Engineer: A helical phenylalanine on the target sits in the thick of this interface. The target is the protein-export chaperone SecB from Dyadobacter: MASFRIKKVFLVESTFKLDPSVNPGESVEFTLEVVMTNRQTVDETMIISVEVNVNGFGADRIDLLQMAVRMDGLFDLESDLPGPNEDYLANVNAPAIIYPFIREHIASITAKSGIEAILLPPFNFVEQYQKMQERIDAEGEK

The starting minibinder is: MSETEEKEIEIYDDDEDDEYFQQKLATPMLDIAAKYARKYGLIELDFEMDDDNNASLYLEFDNGTEAFIDLKKKGKGKFKLKVEIN

Computed backbone of the complex, before any changes:
């Protein structure tokens, strides 16, 4: 059973830059980068940050769209034990909660723009965490 | 004034014990939460999921509005999603 309490999810950074040469309603191809960080406060609250960077492009046009969105979430640690559970919370559970808020924000902003709105695809935080653990294990063998 | 909406949804995975499946179950609930948070300031979110893939989400907003979103398993890949706004 997975249970956690979050006190707040809030916007920290939102940047949007669209090349004025795009055609109205144009759909834009994009790449997605998801970056996660965390820090713990003195009152047993963990702050999990998720930053999503979107770079949009066309067939022979690069850098048509540049977006960066960062949101922070405040998570109560009292519902989880320290150690592996805390690391999993920071890298899987909390990012999975925050990401839909970023996805909604990006969809909302791009829907107001000159391009077809962008709805971010699902992101598998479990798989990303497993890849990170595999890399750490490989480095530790040296 | 309270409002209630219910619907059935399908969420499939070959392995329902897969940890990613739990993320897939939470996603439609959190997408709804994100839409309300655009309108109201979110001050609390409480998420729970049991071992039978039933989930509940409680939201409290800064204008006093509360939302209760429940996902209940009805069969393999079949879920009932309920949203109640008070």
């Amino acid at each position: 059973m997975a249970s956690f309490r979050i006190k707040k999810v809030f916007l920290v950074e939102s940047t949007f830059k669209l090349d004025p040469s795009v055609n109205p309603g144009e759909s834009v191809e994009f790449t997605l980068e998801v970056v996660m960080t965390n820090r713990q406060t003195v009152d047993e609250t963990m702050i999990i940050s998720v930053e999503v960077n979107v770079n949009g492009f066309g067939a022979d046009r690069i850098d048509l769209l540049q977006m960066a969105v960062r949101m922070d979430g405040l998570f109560d640690l009292e519902s989880d034990l320290p150690g592996p559970n805390e690391d999993y919370l920071a890298n899987v559970n909390a990012p999975a909660i925050i990401y839909p808020f970023i996805r909604e924000h990006i969809a909302s902003i791009t829907a107001k723009s000159g391009i077809e709105a962008i709805l971010l695809p699902p992101f598998n935080f479990v798989e990303q965490y497993q890849k990170m653990q595999e890399r750490i294990d490989a480095e530790g063998e040296k | 004034m309270s409002e209630t909406e219910e619907k059935e949804i399908e969420i499939y995975d070959d392995d329902e014990d897969d940890e990613y499946f739990q993320q897939k179950l939470a996603t439609p609930m959190l997408d709804i939460a994100a839409k309300y948070a655009r309108k109201y300031g979110l001050i609390e979110l409480d998420f729970e999921m049991d071992d039978d893939n039933n989930a509940s989400l409680y939201l409290e907003f800064d204008n006093g509005t509360e939302a209760f979103i429940d996902l209940k398993k009805k069969g393999k890949g079949k879920f009932k999603l309920k949203v109640e706004i008070n």

Analyst: That is the target's F101. The binder's first helix lies against the target's helices, and its second strand runs beside the target's N-terminal strand. All structures and binding outcomes here are computer predictions, not measurements. Substitutions are always in the binder, and the partners they touch belong to the target. Each round is compared with the reference, the best design so far.

Engineer: Helix residue L30 rests on I97 and P100, and strand residue F47 on F4. Would L30H with F47L help or hurt?

Analyst: Hurt, by prediction. H30 keeps both partners, but L47 only grazes A2 and S3, and the binder's L45 leaves F101. Histidine may be too polar for this patch, though either substitution could be responsible.

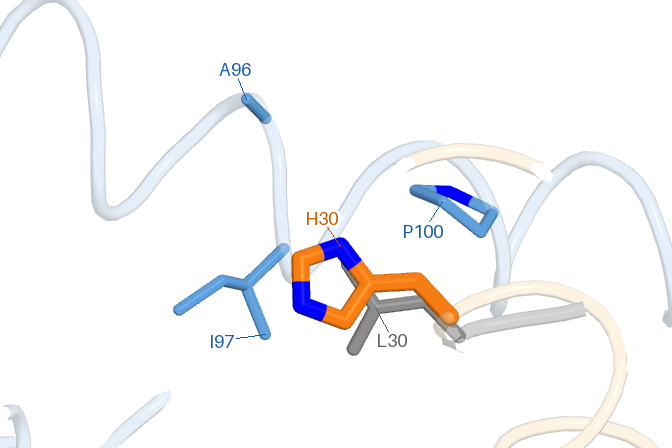
L30H beside A96, I97 and P100, with the old side chain gray, the new one orange and target residues blue. The close-ups each come from a single predicted structure, whose polar contacts are dashed; the text counts only contacts that most of the models share.

Engineer: Helix residue D31 forms a salt bridge with R103, while strand residue E48 brushes A2 and S3. True or false: D31W with E48L changes binding very little.

Analyst: False; predicted binding deteriorates, and no reliable pose emerges. Tryptophan cannot replace that charge pairing, which may contribute.

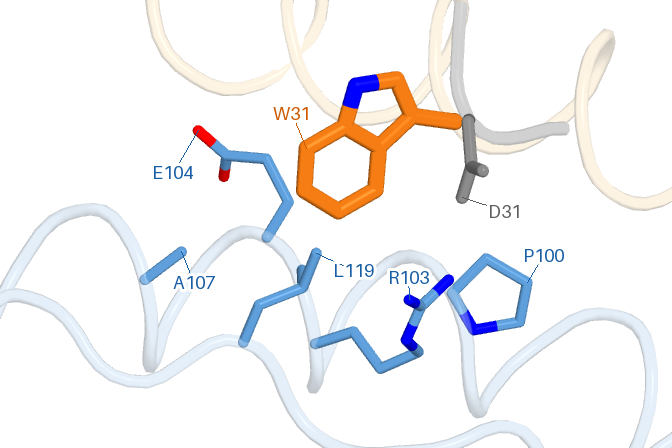
D31W near P100, R103 and E104.

Engineer: Helix residue A33 skims F101. L45 pairs its backbone with I6 and packs against I6 and F101. Statement: A33V with L45Y would impair recognition. True?

Analyst: True, predicted recognition is severely impaired. The model cannot place the binder confidently, so crowding around F101 by the larger side chains is only a guess.

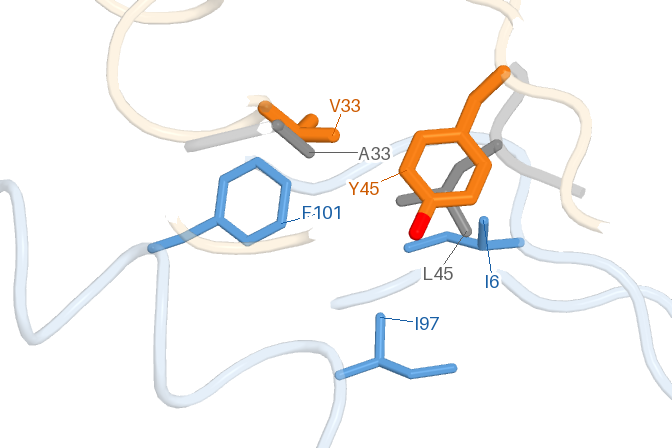
L45Y and A33V around I6, I97 and F101.

Engineer: Helix residue Q23 rests on A96 and hydrogen-bonds to the backbone of F123 and F125; E48 brushes the target's strand. Is Q23L with E48P bad news?

Analyst: Yes, modelled binding suffers. L23 keeps A96 but cannot make those hydrogen bonds. P48 has no lasting partner, and proline may also distort the strand.

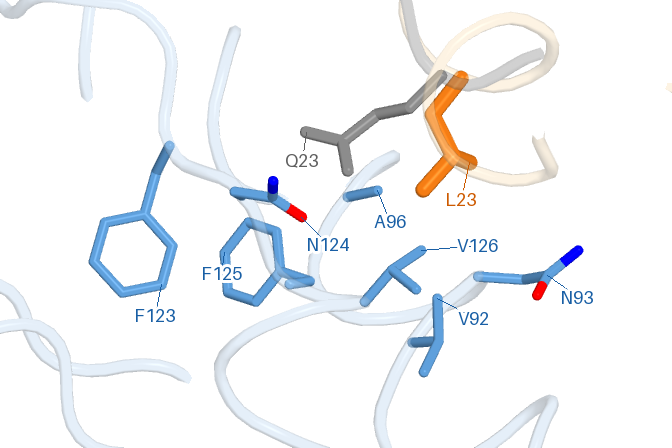
Q23L near A96, F123 and F125.

Engineer: Does L30V with F47Y, altering the contacts with I97, P100 and F4, hurt binding?

Analyst: Yes, it is expected to. Without a dependable pose, contacts cannot explain why.

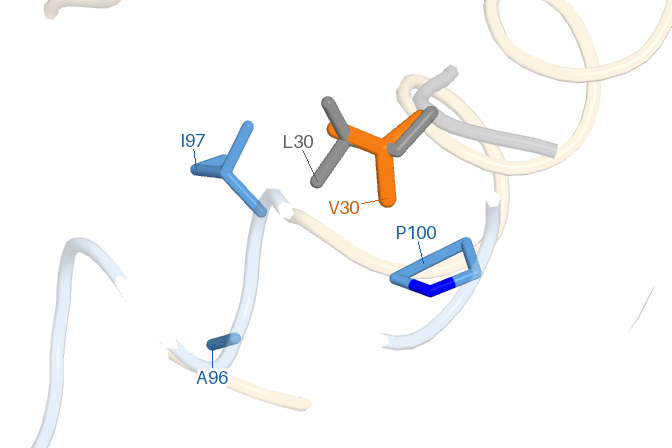
L30V beside A96, I97 and P100.

Engineer: Helix residue R38 packs against E104 and forms a salt bridge with it; E48 skims A2 and S3. Would R38Q with E48I help or hurt?

Analyst: Neither, really, in the prediction. Q38 still leans on E104 and I48 grazes S3, so that salt bridge seems dispensable.

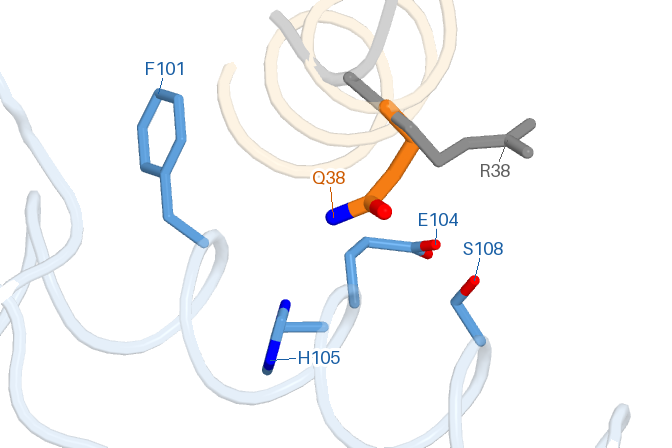
R38Q near F101, E104 and S108.

Engineer: F47 sits on F4, and its strand neighbor M49 hardly reaches M1 and A2. True or false: F47L with M49I changes little.

Analyst: False; predicted binding improves, making this the reference. L47 pairs its backbone with F4 and packs against F4 and I97, I49 pairs with A2, and the binder's E48 settles on S3. The strands apparently zip together further. F47L gave no such pairing alongside L30H, so context matters.

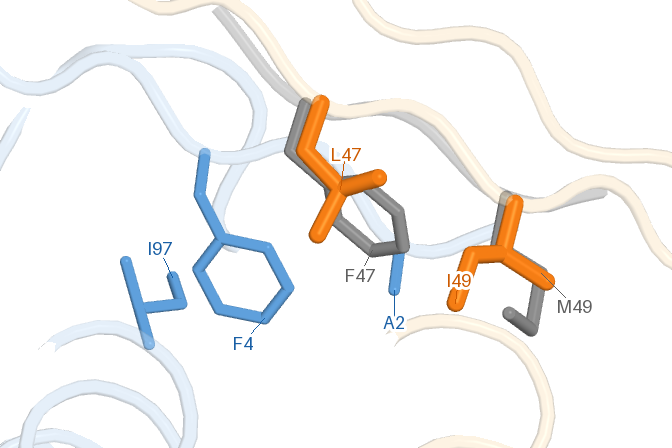
F47L and M49I beside A2, F4 and I97.

Engineer: L30 covers I97 and P100. R38 engages E104 and now S108, close to the like-charged K112. Statement: L30V with R38N would impair recognition. True?

Analyst: True, and the predicted loss is large. V30 keeps its partners and adds F101, while N38 retains only packing on E104. The binder's L47 and I49 lose their backbone pairing, so the shorter helix side chains may shift the whole binder.

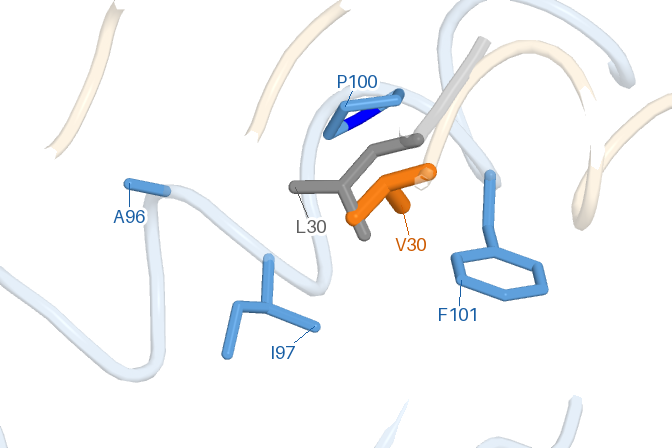
L30V among A96, I97, P100 and F101.

Engineer: Helix residue K35 grazes E104, and L47 contacts F4 and I97. Is K35N with L47V bad news?

Analyst: Yes, computed binding suffers. N35 still grazes E104. V47 keeps the backbone bond but packs on neither F4 nor I97, probably because valine is too short.

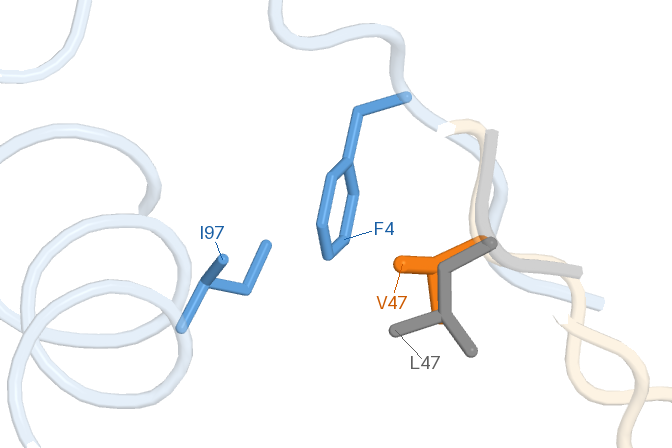
L47V beside F4 and I97.

Engineer: Helix residue E19 hydrogen-bonds to Y88 and packs on Y88 and V126; loop residue L42 touches F101. Does E19D with L42A hurt?

Analyst: No, predicted binding is essentially unchanged. D19 holds Y88 but loses V126, and the binder's A42 and A37 lose F101. A new hydrogen bond from its D17 to Q130 may compensate.

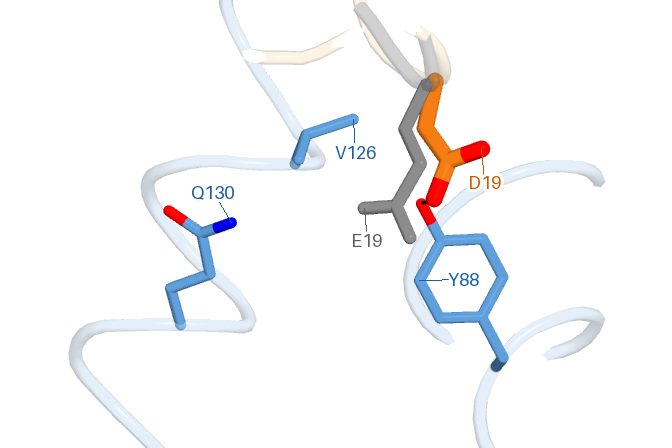
E19D near Y88, V126 and Q130.

Engineer: Helix residue T27 has no stable partner, and strand residue D46 now only skims F4 and R5. Would T27S with D46E help or hurt?

Analyst: Help, the model predicts, and this becomes the reference. S27 hydrogen-bonds to R103, while E46 packs against R5 and forms a salt bridge, plausibly through its longer reach. Either could account for the gain.

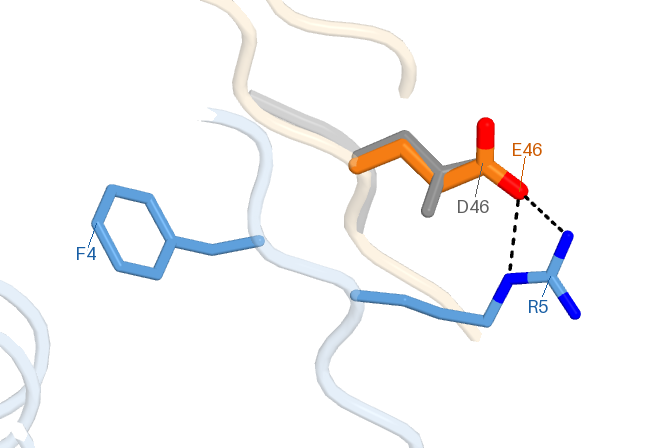
D46E beside F4 and R5.

Engineer: R38 engages E104 and S108; L47 lies against F4 and I97. True or false: R38K with L47E changes little.

Analyst: False; modelled binding deteriorates. K38 preserves the salt bridge and hydrogen bond. E47 keeps its backbone bond and I97 but stops packing on F4. A charge in that hydrophobic spot is the likelier culprit.

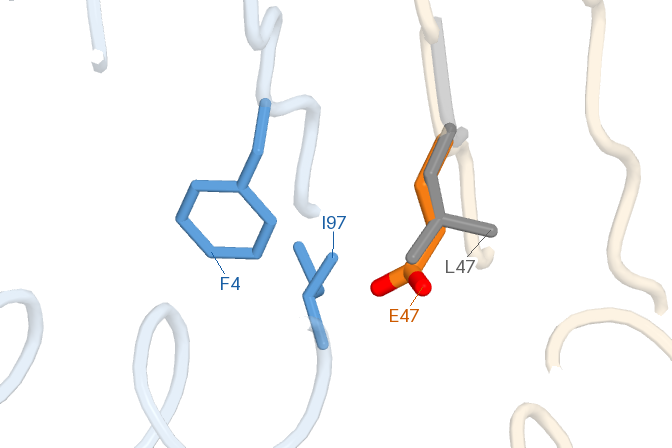
L47E beside F4 and I97.

Engineer: I43, in the second strand, brushes I6 and K7; L59, in the third, has no steady partner. Statement: I43E with L59A would impair recognition. True?

Analyst: Not true; predicted recognition improves, giving a new reference. E43 merely grazes K7, and A59 makes no lasting contact. The binder's L42 gains a backbone hydrogen bond to K8 and packing on V9, while its L45 leaves F101. The benefit may be indirect, through resettling of that loop.

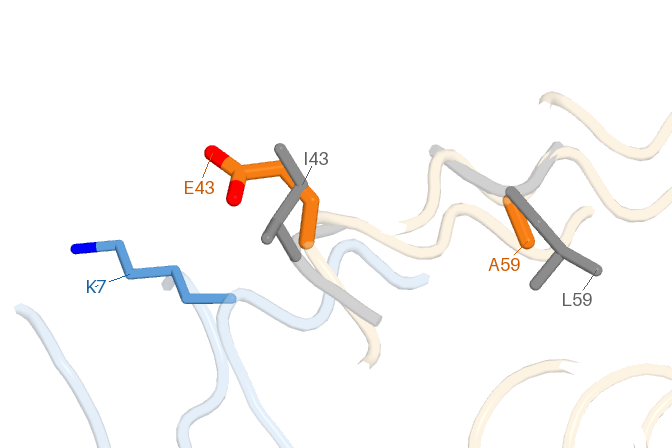
I43E and L59A, with the target's K7.

Engineer: E19 holds Y88 and V126, and helix residue I32 has no regular partner. Is E19D with I32V bad news?

Analyst: No, the prediction is neutral. D19 keeps both partners and V32 finds none. The binder's D17 again bonds to Q130, and its L45 regains F101. Either acid seems adequate at 19.

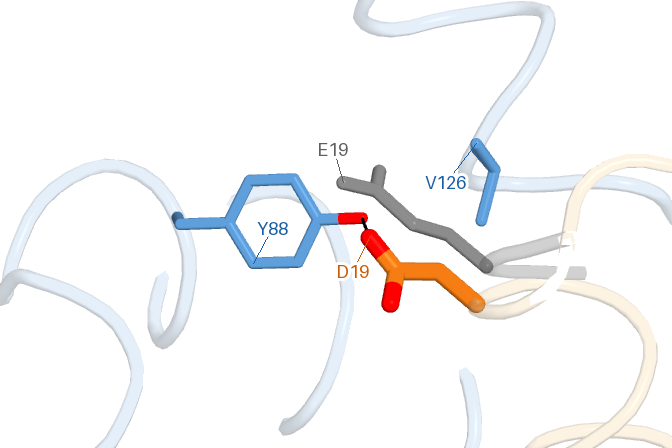
E19D beside Y88 and V126.

Engineer: L47 pairs with F4 and packs on F4 and I97; E48 rests on M1 and S3. Does L47F with E48I hurt?

Analyst: Yes, it badly hurts predicted binding. F47 only skims A2, S3 and F4, without the backbone bond, and I48 keeps just S3. E48I was tolerated earlier, suggesting that the ring obstructs strand pairing.

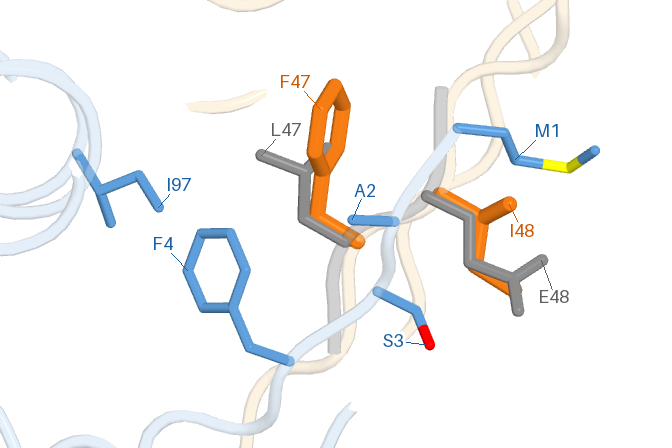
L47F and E48I near M1, S3, F4 and I97.

Engineer: Q23 touches A96 and bonds to the F123 and F125 backbone; I49 pairs with A2. Would Q23Y with I49F help or hurt?

Analyst: Hurt, and heavily, in the prediction. Y23 keeps A96 but trades those bonds for one to N93. F49 still pairs with A2 and packs on F4, which the binder's L47 stops doing. Lost anchoring and competition for F4 could both contribute.

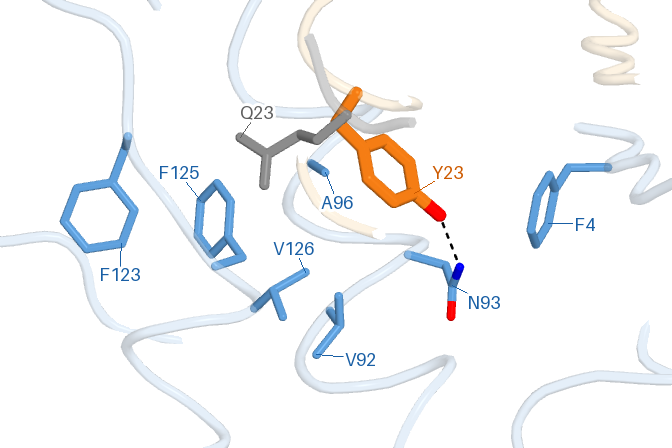
Q23Y near N93, A96, F123 and F125.

Engineer: Which design comes out best?

Analyst: The one carrying F47L, M49I, T27S, D46E, I43E and L59A, predicted to bind far better than the start, with a confidently modelled interface: MSETEEKEIEIYDDDEDDEYFQQKLASPMLDIAAKYARKYGLEELELEIDDDNNASLYAEFDNGTEAFIDLKKKGKGKFKLKVEIN

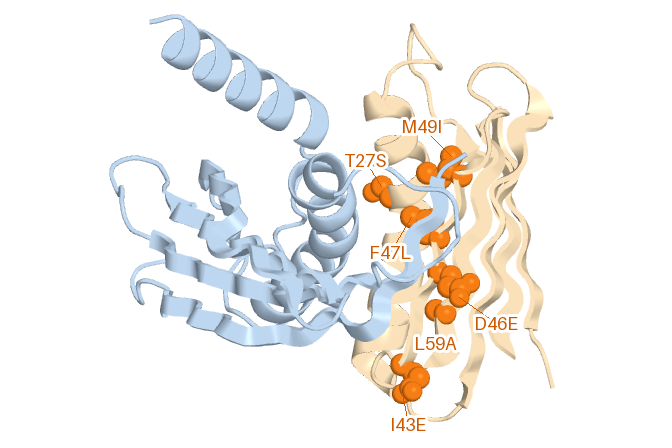
The final complex, with the target pale blue, the binder pale orange and side chains that differ from the start as orange spheres.

Engineer: So what does this target want?

Analyst: The predictions favor a binder strand paired with the target's A2, F4 and I6, using isoleucine at 49 and leucines at 47 and 45, with glutamate at 46 reaching R5. On the binder's helix, they favor glutamine at 23 for the F123 and F125 backbone, leucine at 30 over I97 and P100, small residues facing F101, and serine at 27 and aspartate at 31 for R103. Position 19 accepts either acid, and 38 tolerates glutamine.

Substitutions came in pairs, so individual blame is uncertain. Still, the predictions argue against aromatic, charged or shorter side chains at 47, replacing Q23 or L30, and adding bulk at 31, 33, 45 or 49.